Mutating a nanobody against archease

The nanobody covers a patch of the protein archease where a loop runs alongside several beta strands. The patch offers exposed backbone, small polar side chains, charged residues and a tryptophan ring.

Target sequence: MYYLDHTADVQLHSWGDTLEEAFEQIVMAMFGYMTDIETVQPSTTIEVEAEGHDMLSLLYNFMDEWLYQFSAEMFFIPREMKVIHMDRVNYKIRSIGWGEQFDLDKHPQGTEVKAITYSAMQIHEDEKPQIFVIIDI

Starting nanobody sequence: QVQLQESGGGLVQPGGSLRLSCIASGRTDGLSSMGWFRQVPGKERTFVSGIIVLLDKTYYVNSVKGRFTISRDRAKNTVYLQMNSLKPEDTAVYYCAAQGYSPSSRYWGQGTQVTVSS

Structure prediction before any mutation:
């Protein structure tokens, strides 16, 4: 007997006055699924860089690199984040996050995010910068 | 390189007030945040309060909210911690901290003792 793995997924939606803000907020929405951001103190800082070959791959790699900082490296949770440089010609992004290491005695455990997906990924820039991303949980 | 110098610690009775100062010197144009940590003997340094310079936002650990106020004077590259309604459990060495844009750009002062005792 063969069972198909049931993928749970969630669509994240972010917006901002700029595309940089929408990128910031899609990452913060992802972390908000994993814990209560209000419990995170901005006690330390990390810098996260990513690059792609178009804007969709840039977004994917940006979110994936942030997820990596939590899931596999430092268990870092940002309280605040700022995109400090976005190169839309060469598809590079730099960001800084203020936060701390995840600690179960301090931060409630939410839902594990397993992957970023390209499924129905959308970047809208025209009237109101907005982003939609489906993540696997 | 950034150097930090704290001042303003001392002995105070419960309910009293102190104002800590931290002067930053050197290459301060690259700082993203500044703040205060405290340490009691035998424990790790813990976050007390901070300012994220890029966002002009202030943060406090829950145990000091409403009693402590962080502020800065950009012209003097100085951060202040006004500590009111002090309690014995606030007794610690208080350290100024500053952060650049990379993880390796973390700077600490030498610390100033705050003692709250009757």
């Amino acid at each position: 007997m063969y069972y198909l793995d049931h993928t749970a997924d969630v669509q994240l939606h972010s917006w901002g006055d700029t595309l940089e803000e929408a990128f910031e907020q899609i990452v913060m929405a992802m972390f908000g699924y994993m814990t209560d951001i209000e419990t995170v103190q901005p006690s330390t800082t990390i810098e996260v860089e990513a690059e792609g070959h178009d804007m969709l791959s840039l977004l994917y790699n940006f979110m994936d690199e942030w997820l990596y900082q939590f899931s596999a490296e430092m268990f870092f949770i940002p309280r605040e984040m700022k995109v400090i440089h976005m190169d839309r010609v060469n598809y590079k992004i730099r960001s800084i996050g203020w936060g701390e290491q995840f600690d179960l005695d301090k931060h409630p455990q939410g839902t594990e995010v397993k992957a970023i997906t390209y499924s129905a990924m959308q970047i809208h820039e025209d009237e109101k910068p907005q982003i939609f991303v489906i993540i696997d949980i | 390189q950034v150097q930090l110098q704290e001042s303003g610690g001392g002995l105070v009775q419960p309910g009293g007030s102190l104002r800590l100062s931290c002067i930053a010197s050197g290459r301060t144009d690259g700082l993203s945040s500044m703040g205060w940590f405290r340490q009691v003997p035998g424990k790790e340094r813990t976050f007390v309060s901070g300012i994220i310079v890029l966002l002009d936002k202030t943060y406090y650990v829950n145990s000091v909210k409403g009693r402590f106020t962080i502020s800065r004077d950009r012209a003097k590259n100085t951060v202040y911690l006004q500590m009111n309604s002090l309690k014995p459990e606030d007794t610690a060495v208080y350290y100024c901290a500053a952060q650049g844009y990379s993880p390796s750009s973390r700077y600490w002062g030498q610390g100033t003792q705050v003692t709250v005792s009757s």

Residues are numbered sequentially along each chain, not by an antibody scheme. All structures here are computed, and each outcome is a predicted shift in binding that no experiment has measured.

At the start, the binder's framework residues Phe37 and Phe47 rest on the target's Gln41 to Ser43 loop. CDR2 lies over target Pro42, Arg79, Glu80 and Trp98, CDR1 also meets Trp98, and CDR3 reaches Ser43, Thr45 and Ile96. Every mutation is in the binder, and each mutant is compared with the parent sequence, meaning the best design so far.

The mutant carrying Ser32Arg, Ser33Thr and Lys57Ala is strongly disfavored by the calculation. In the parent sequence, Ser32 of CDR1 hydrogen-bonds to target Trp98 and lies against it, Ser33 grazes Thr45 and Trp98, and Lys57 of CDR2 forms a salt bridge with Glu80. Alanine cannot keep that charge pair, and arginine may crowd the tryptophan. The mutant has no reliable pose, however, and the three effects cannot be separated.

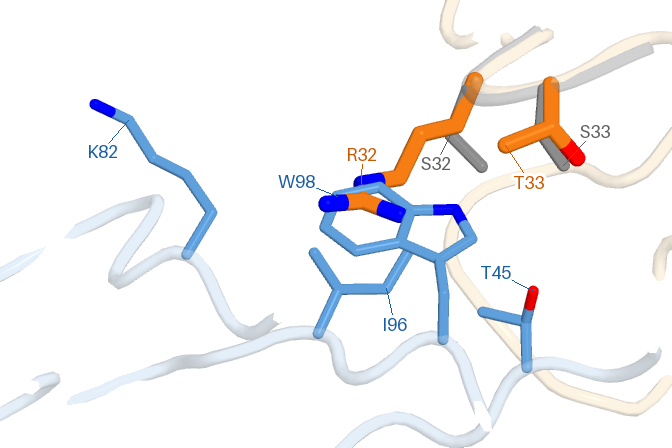
Ser32Arg and Ser33Thr overlaid on the parent pose near Thr45, Lys82, Ile96 and Trp98, with old side chains gray, new ones orange and target residues blue. These views use one predicted model apiece and draw its polar contacts as dashes; some don't hold up in repeat predictions, and the text doesn't count them.

Ser32Phe alone is also heavily disfavored. An aromatic ring might seem a natural partner for target Trp98, but no dependable complex emerges. Phenylalanine lacks serine's hydroxyl and probably needs more room than this site offers.

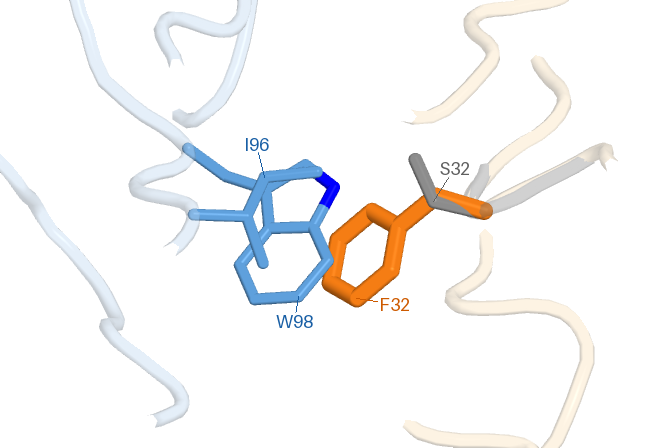
Ser32Phe overlaid on the parent pose beside target Ile96 and Trp98.

Ser104Thr leaves the prediction essentially unchanged. Neither side chain at this CDR3 position makes lasting contact with the target, so the extra methyl group has little to act on. Binder Gln99 gains a hydrogen bond to target Thr45 without evident benefit, and the parent sequence stays.

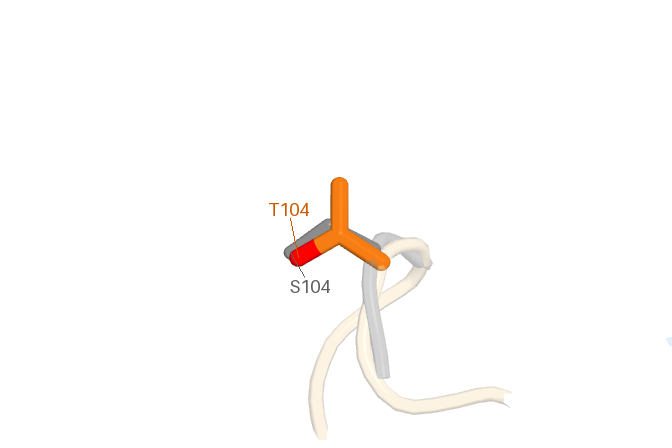
Ser104Thr, with no target residue near enough to draw.

The calculation disfavors Leu55Tyr, in CDR2. Leucine sits against target Glu80 and Trp98, whereas tyrosine only brushes these residues and Lys82, and neighboring binder Leu54 loses its contact with Trp98. Elsewhere, the backbones of binder Ser32 and Gly100 gain hydrogen bonds to Trp98 and Thr45 respectively, and Lys57 settles against Glu80. These gains apparently do not repay the looser packing around the tryptophan.

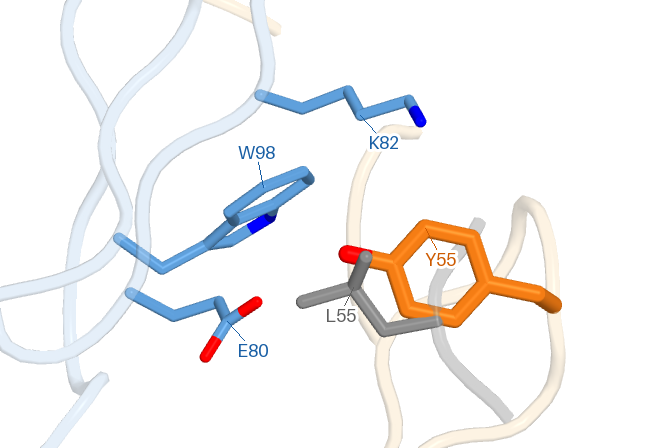
Leu55Tyr with target Glu80, Lys82 and Trp98.

Together, Ile52Val, Tyr101Ile and Arg106Pro are disfavored by a wide margin. Ile52 of CDR2 ordinarily touches target Pro42, Glu80 and Trp98, while in CDR3 Tyr101 covers Ile96 and Arg106 hydrogen-bonds to the Ser43 backbone. The mutations shorten two packing side chains and replace a donor with a proline that may constrain the loop. No trustworthy pose shows which matters most.

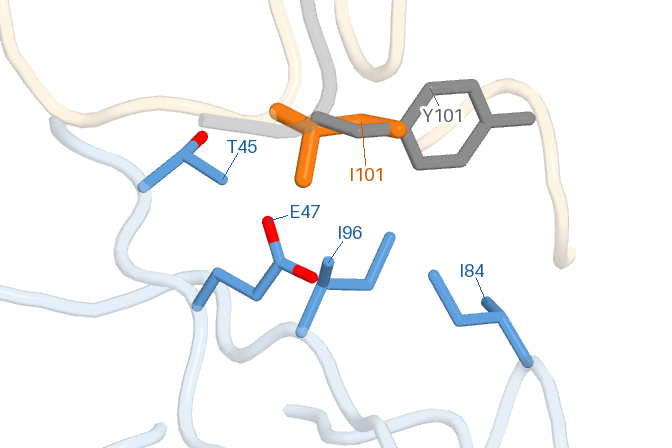
Tyr101Ile with target Thr45, Glu47, Ile84 and Ile96.

Ser33His is disfavored. Where serine hardly reaches target Thr45 and Trp98, histidine leans on Trp98 and hydrogen-bonds to the Pro42 backbone. These added contacts do not explain the result, although the cost of burying a polar ring is one possibility.

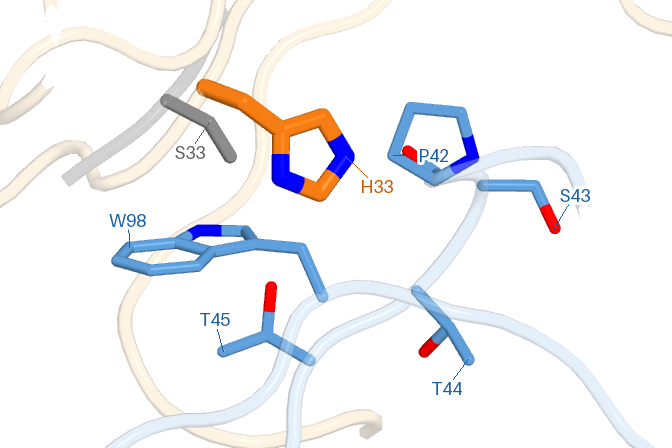
Ser33His with target Pro42, Ser43, Thr44, Thr45 and Trp98.

Combining Ser32Asn, Ile52Val and Leu54Val gives a sharply disfavored mutant. All three original residues touch target Trp98. The valines offer less hydrocarbon surface, and asparagine puts a larger amide in place of the hydroxyl. Disturbing several sides of the ring at once could be the cause, but the pose is too uncertain to tell.

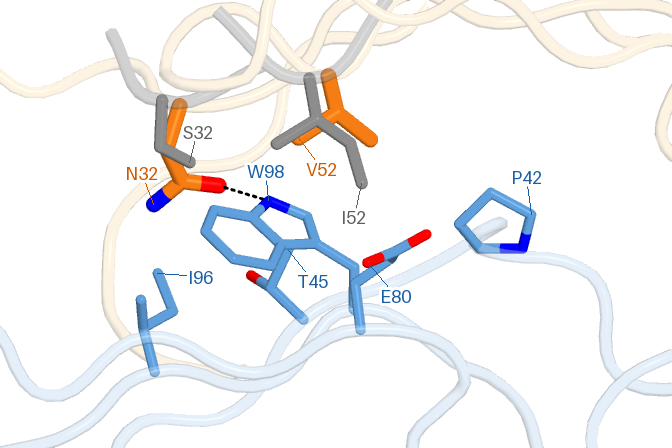
Ser32Asn and Ile52Val with target Pro42, Thr45, Glu80, Ile96 and Trp98.

A mutant with Ser33Ala, Leu55Val and Tyr59Lys is strongly disfavored and has no settled pose. Ser33 has little contact to lose, but valine shortens Leu55's reach toward target Glu80 and Trp98. Tyr59 of CDR2 lies across Pro42, Arg79 and Glu80 and hydrogen-bonds to the glutamate. Lysine could pair with that acid, yet it gives up the flat ring and brings positive charge near Arg79. Any of these changes may contribute.

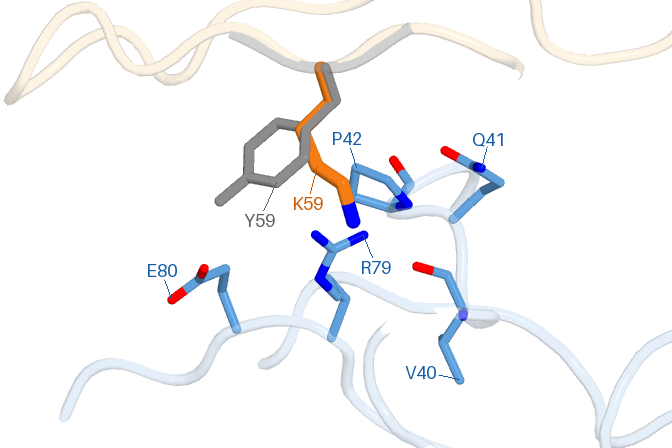
Tyr59Lys overlaid on the parent pose with target Val40, Gln41, Pro42, Arg79 and Glu80.

Ser32Asn, Leu55Phe and Ser102Gly are, as a set, heavily disfavored. Ser102 of CDR3 has no regular target partner, though glycine could loosen the loop. The other two mutations enlarge side chains that meet target Trp98. With no reliable complex, crowding there remains an inference.

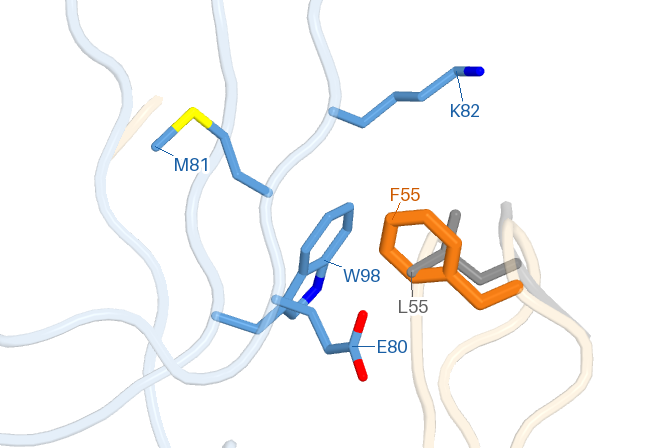
Leu55Phe with target Glu80, Met81, Lys82 and Trp98.

The calculation strongly disfavors Ile52His. Isoleucine bridges target Pro42, Glu80 and Trp98, and this single replacement is enough to leave the binding pose unresolved. A flat, polar ring is probably a poor substitute for branched hydrocarbon between a proline and a tryptophan.

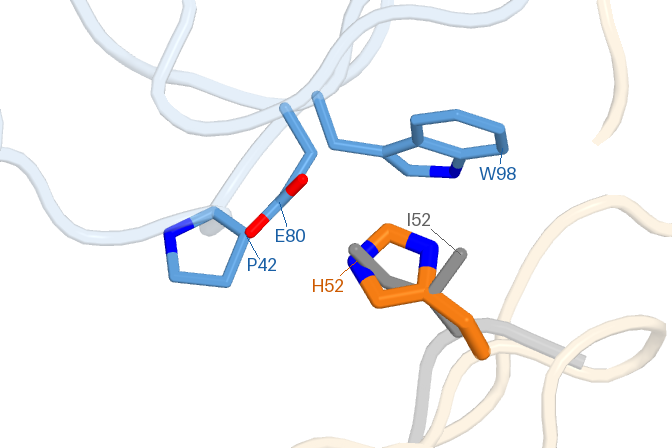
Ile52His overlaid on the parent pose with target Pro42, Glu80 and Trp98.

Ser32Lys with Tyr59Arg and Tyr101Arg is likewise disfavored by a large margin, with no credible pose. Three long, positive side chains replace the serine at target Trp98 and the tyrosines covering Pro42 and Ile96. The nearby Glu80 might attract them, but the patch also holds Arg79 and Lys82, and its nonpolar parts would be expected to suit charge poorly.

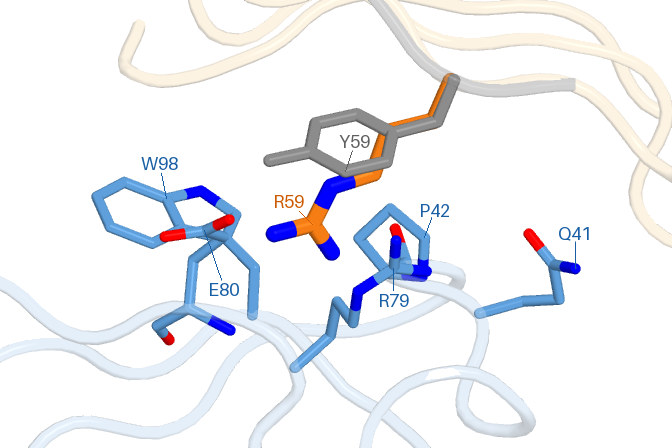
Tyr59Arg overlaid on the parent pose with target Gln41, Pro42, Arg79, Glu80 and Trp98.

The mutant with Ser33Phe, Val53Leu and Arg106Gln is favored by the calculation. Phe33 rests on target Pro42, which serine did not reach. Position 53 in CDR2 stays clear of the target, and Gln106 only skims Ser43, giving up arginine's hydrogen bond. Meanwhile binder Gln99 gains hydrogen bonds to the Ser43 and Thr45 backbone and to the Thr45 side chain. A nonpolar ring on proline is a plausible benefit, and would fit the poorer showing of polar histidine, but no mutant isolates it. All three mutations enter the parent sequence.

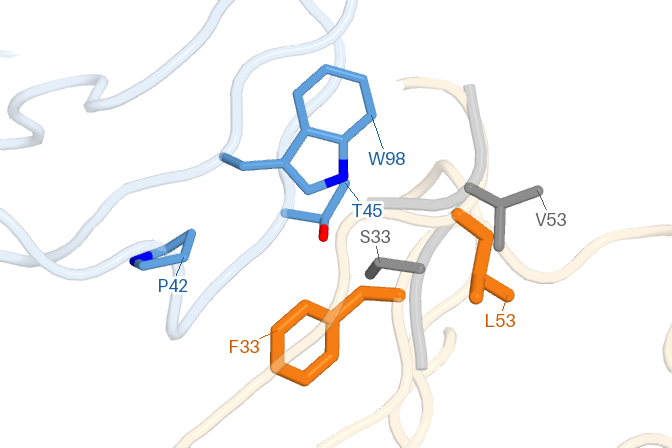
Ser33Phe and Val53Leu with target Pro42, Thr45 and Trp98.

On this new background, Ser32Ala is disfavored. Alanine still touches target Trp98 but cannot hydrogen-bond to it, and binder Gln99 loses contact with Thr44. Since alanine adds no bulk, the result suggests that serine's hydroxyl matters as well as its small size.

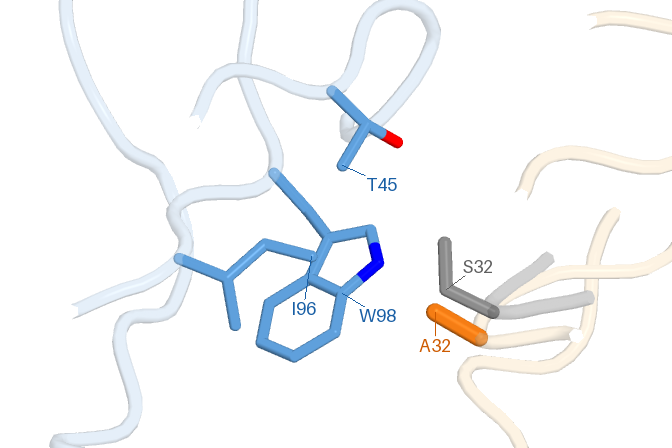
Ser32Ala with target Thr45, Ile96 and Trp98.

Ser32Lys by itself is severely disfavored. Lysine can donate hydrogen bonds, but its long, charged chain probably cannot fit where serine meets target Trp98. As with phenylalanine here, no dependable pose is found.

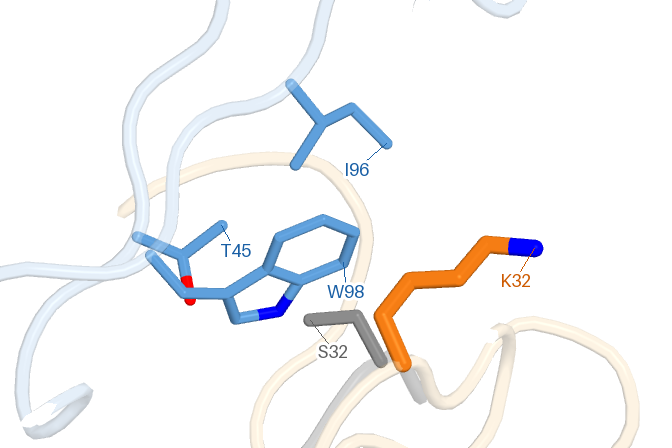
Ser32Lys with target Thr45, Ile96 and Trp98.

The calculation strongly favors Gln99Thr, in CDR3. Glutamine lies against target Thr44 and Thr45 and hydrogen-bonds to Thr45 and the Ser43 and Thr45 backbone. Threonine keeps only the bond to Ser43. Around it, binder Ser32 gives up packing against Trp98 to touch and hydrogen-bond to Thr45, and Phe33 gains contact with Ser43. Binder Leu54 and Tyr59 lose packing against Lys82 and Glu80 respectively. The shorter side chain may let CDR1 settle closer to the target, outweighing its own lost contacts. This mutation is kept.

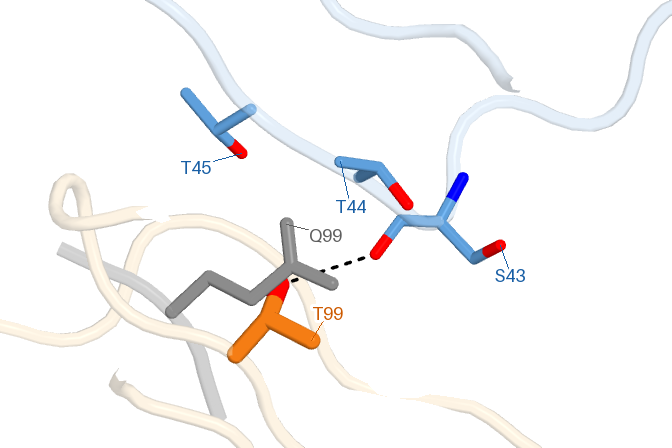
Gln99Thr with target Ser43, Thr44 and Thr45.

The best design overall carries Ser33Phe, Val53Leu, Gln99Thr and Arg106Gln. It is strongly favored over the starting nanobody, and its interface is predicted with confidence.

Final nanobody sequence: QVQLQESGGGLVQPGGSLRLSCIASGRTDGLSFMGWFRQVPGKERTFVSGIILLLDKTYYVNSVKGRFTISRDRAKNTVYLQMNSLKPEDTAVYYCAATGYSPSSQYWGQGTQVTVSS

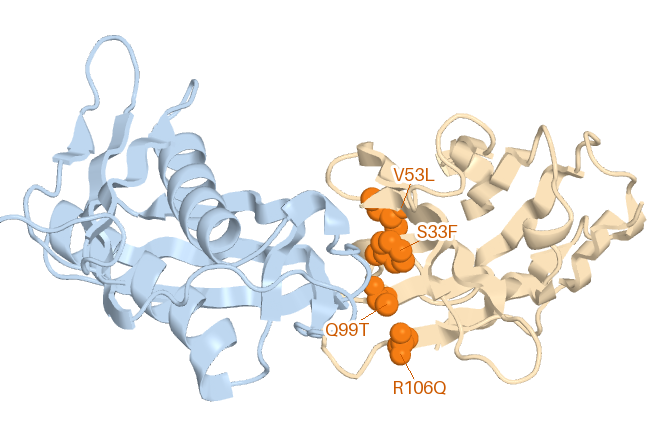
The final complex, with the target pale blue, the binder pale orange and side chains that differ from the start as orange spheres.

The predictions favor a binder that covers the target's Pro42 and Trp98 with well-fitted nonpolar side chains. Aliphatic Ile52, Leu54 and Leu55 surround the tryptophan, while Phe33, Phe37 and Phe47 line the Gln41 to Ser43 loop. Tyr59 and Lys57 give target Glu80 a hydrogen bond and a salt bridge, and Tyr101 covers Thr45 and Ile96, although these three positions are mutated only in combinations. Near target Ser43 and Thr45, the preference is for small hydroxyl side chains, serine at binder position 32 and threonine at 99.

The calculations argue against enlarging Ser32 or removing its hydroxyl, against histidine at 33 or 52, and against tyrosine at 55. Extra hydrogen bonds alone do not ensure better predicted binding on this surface, where the fit of neighboring side chains appears to count for more.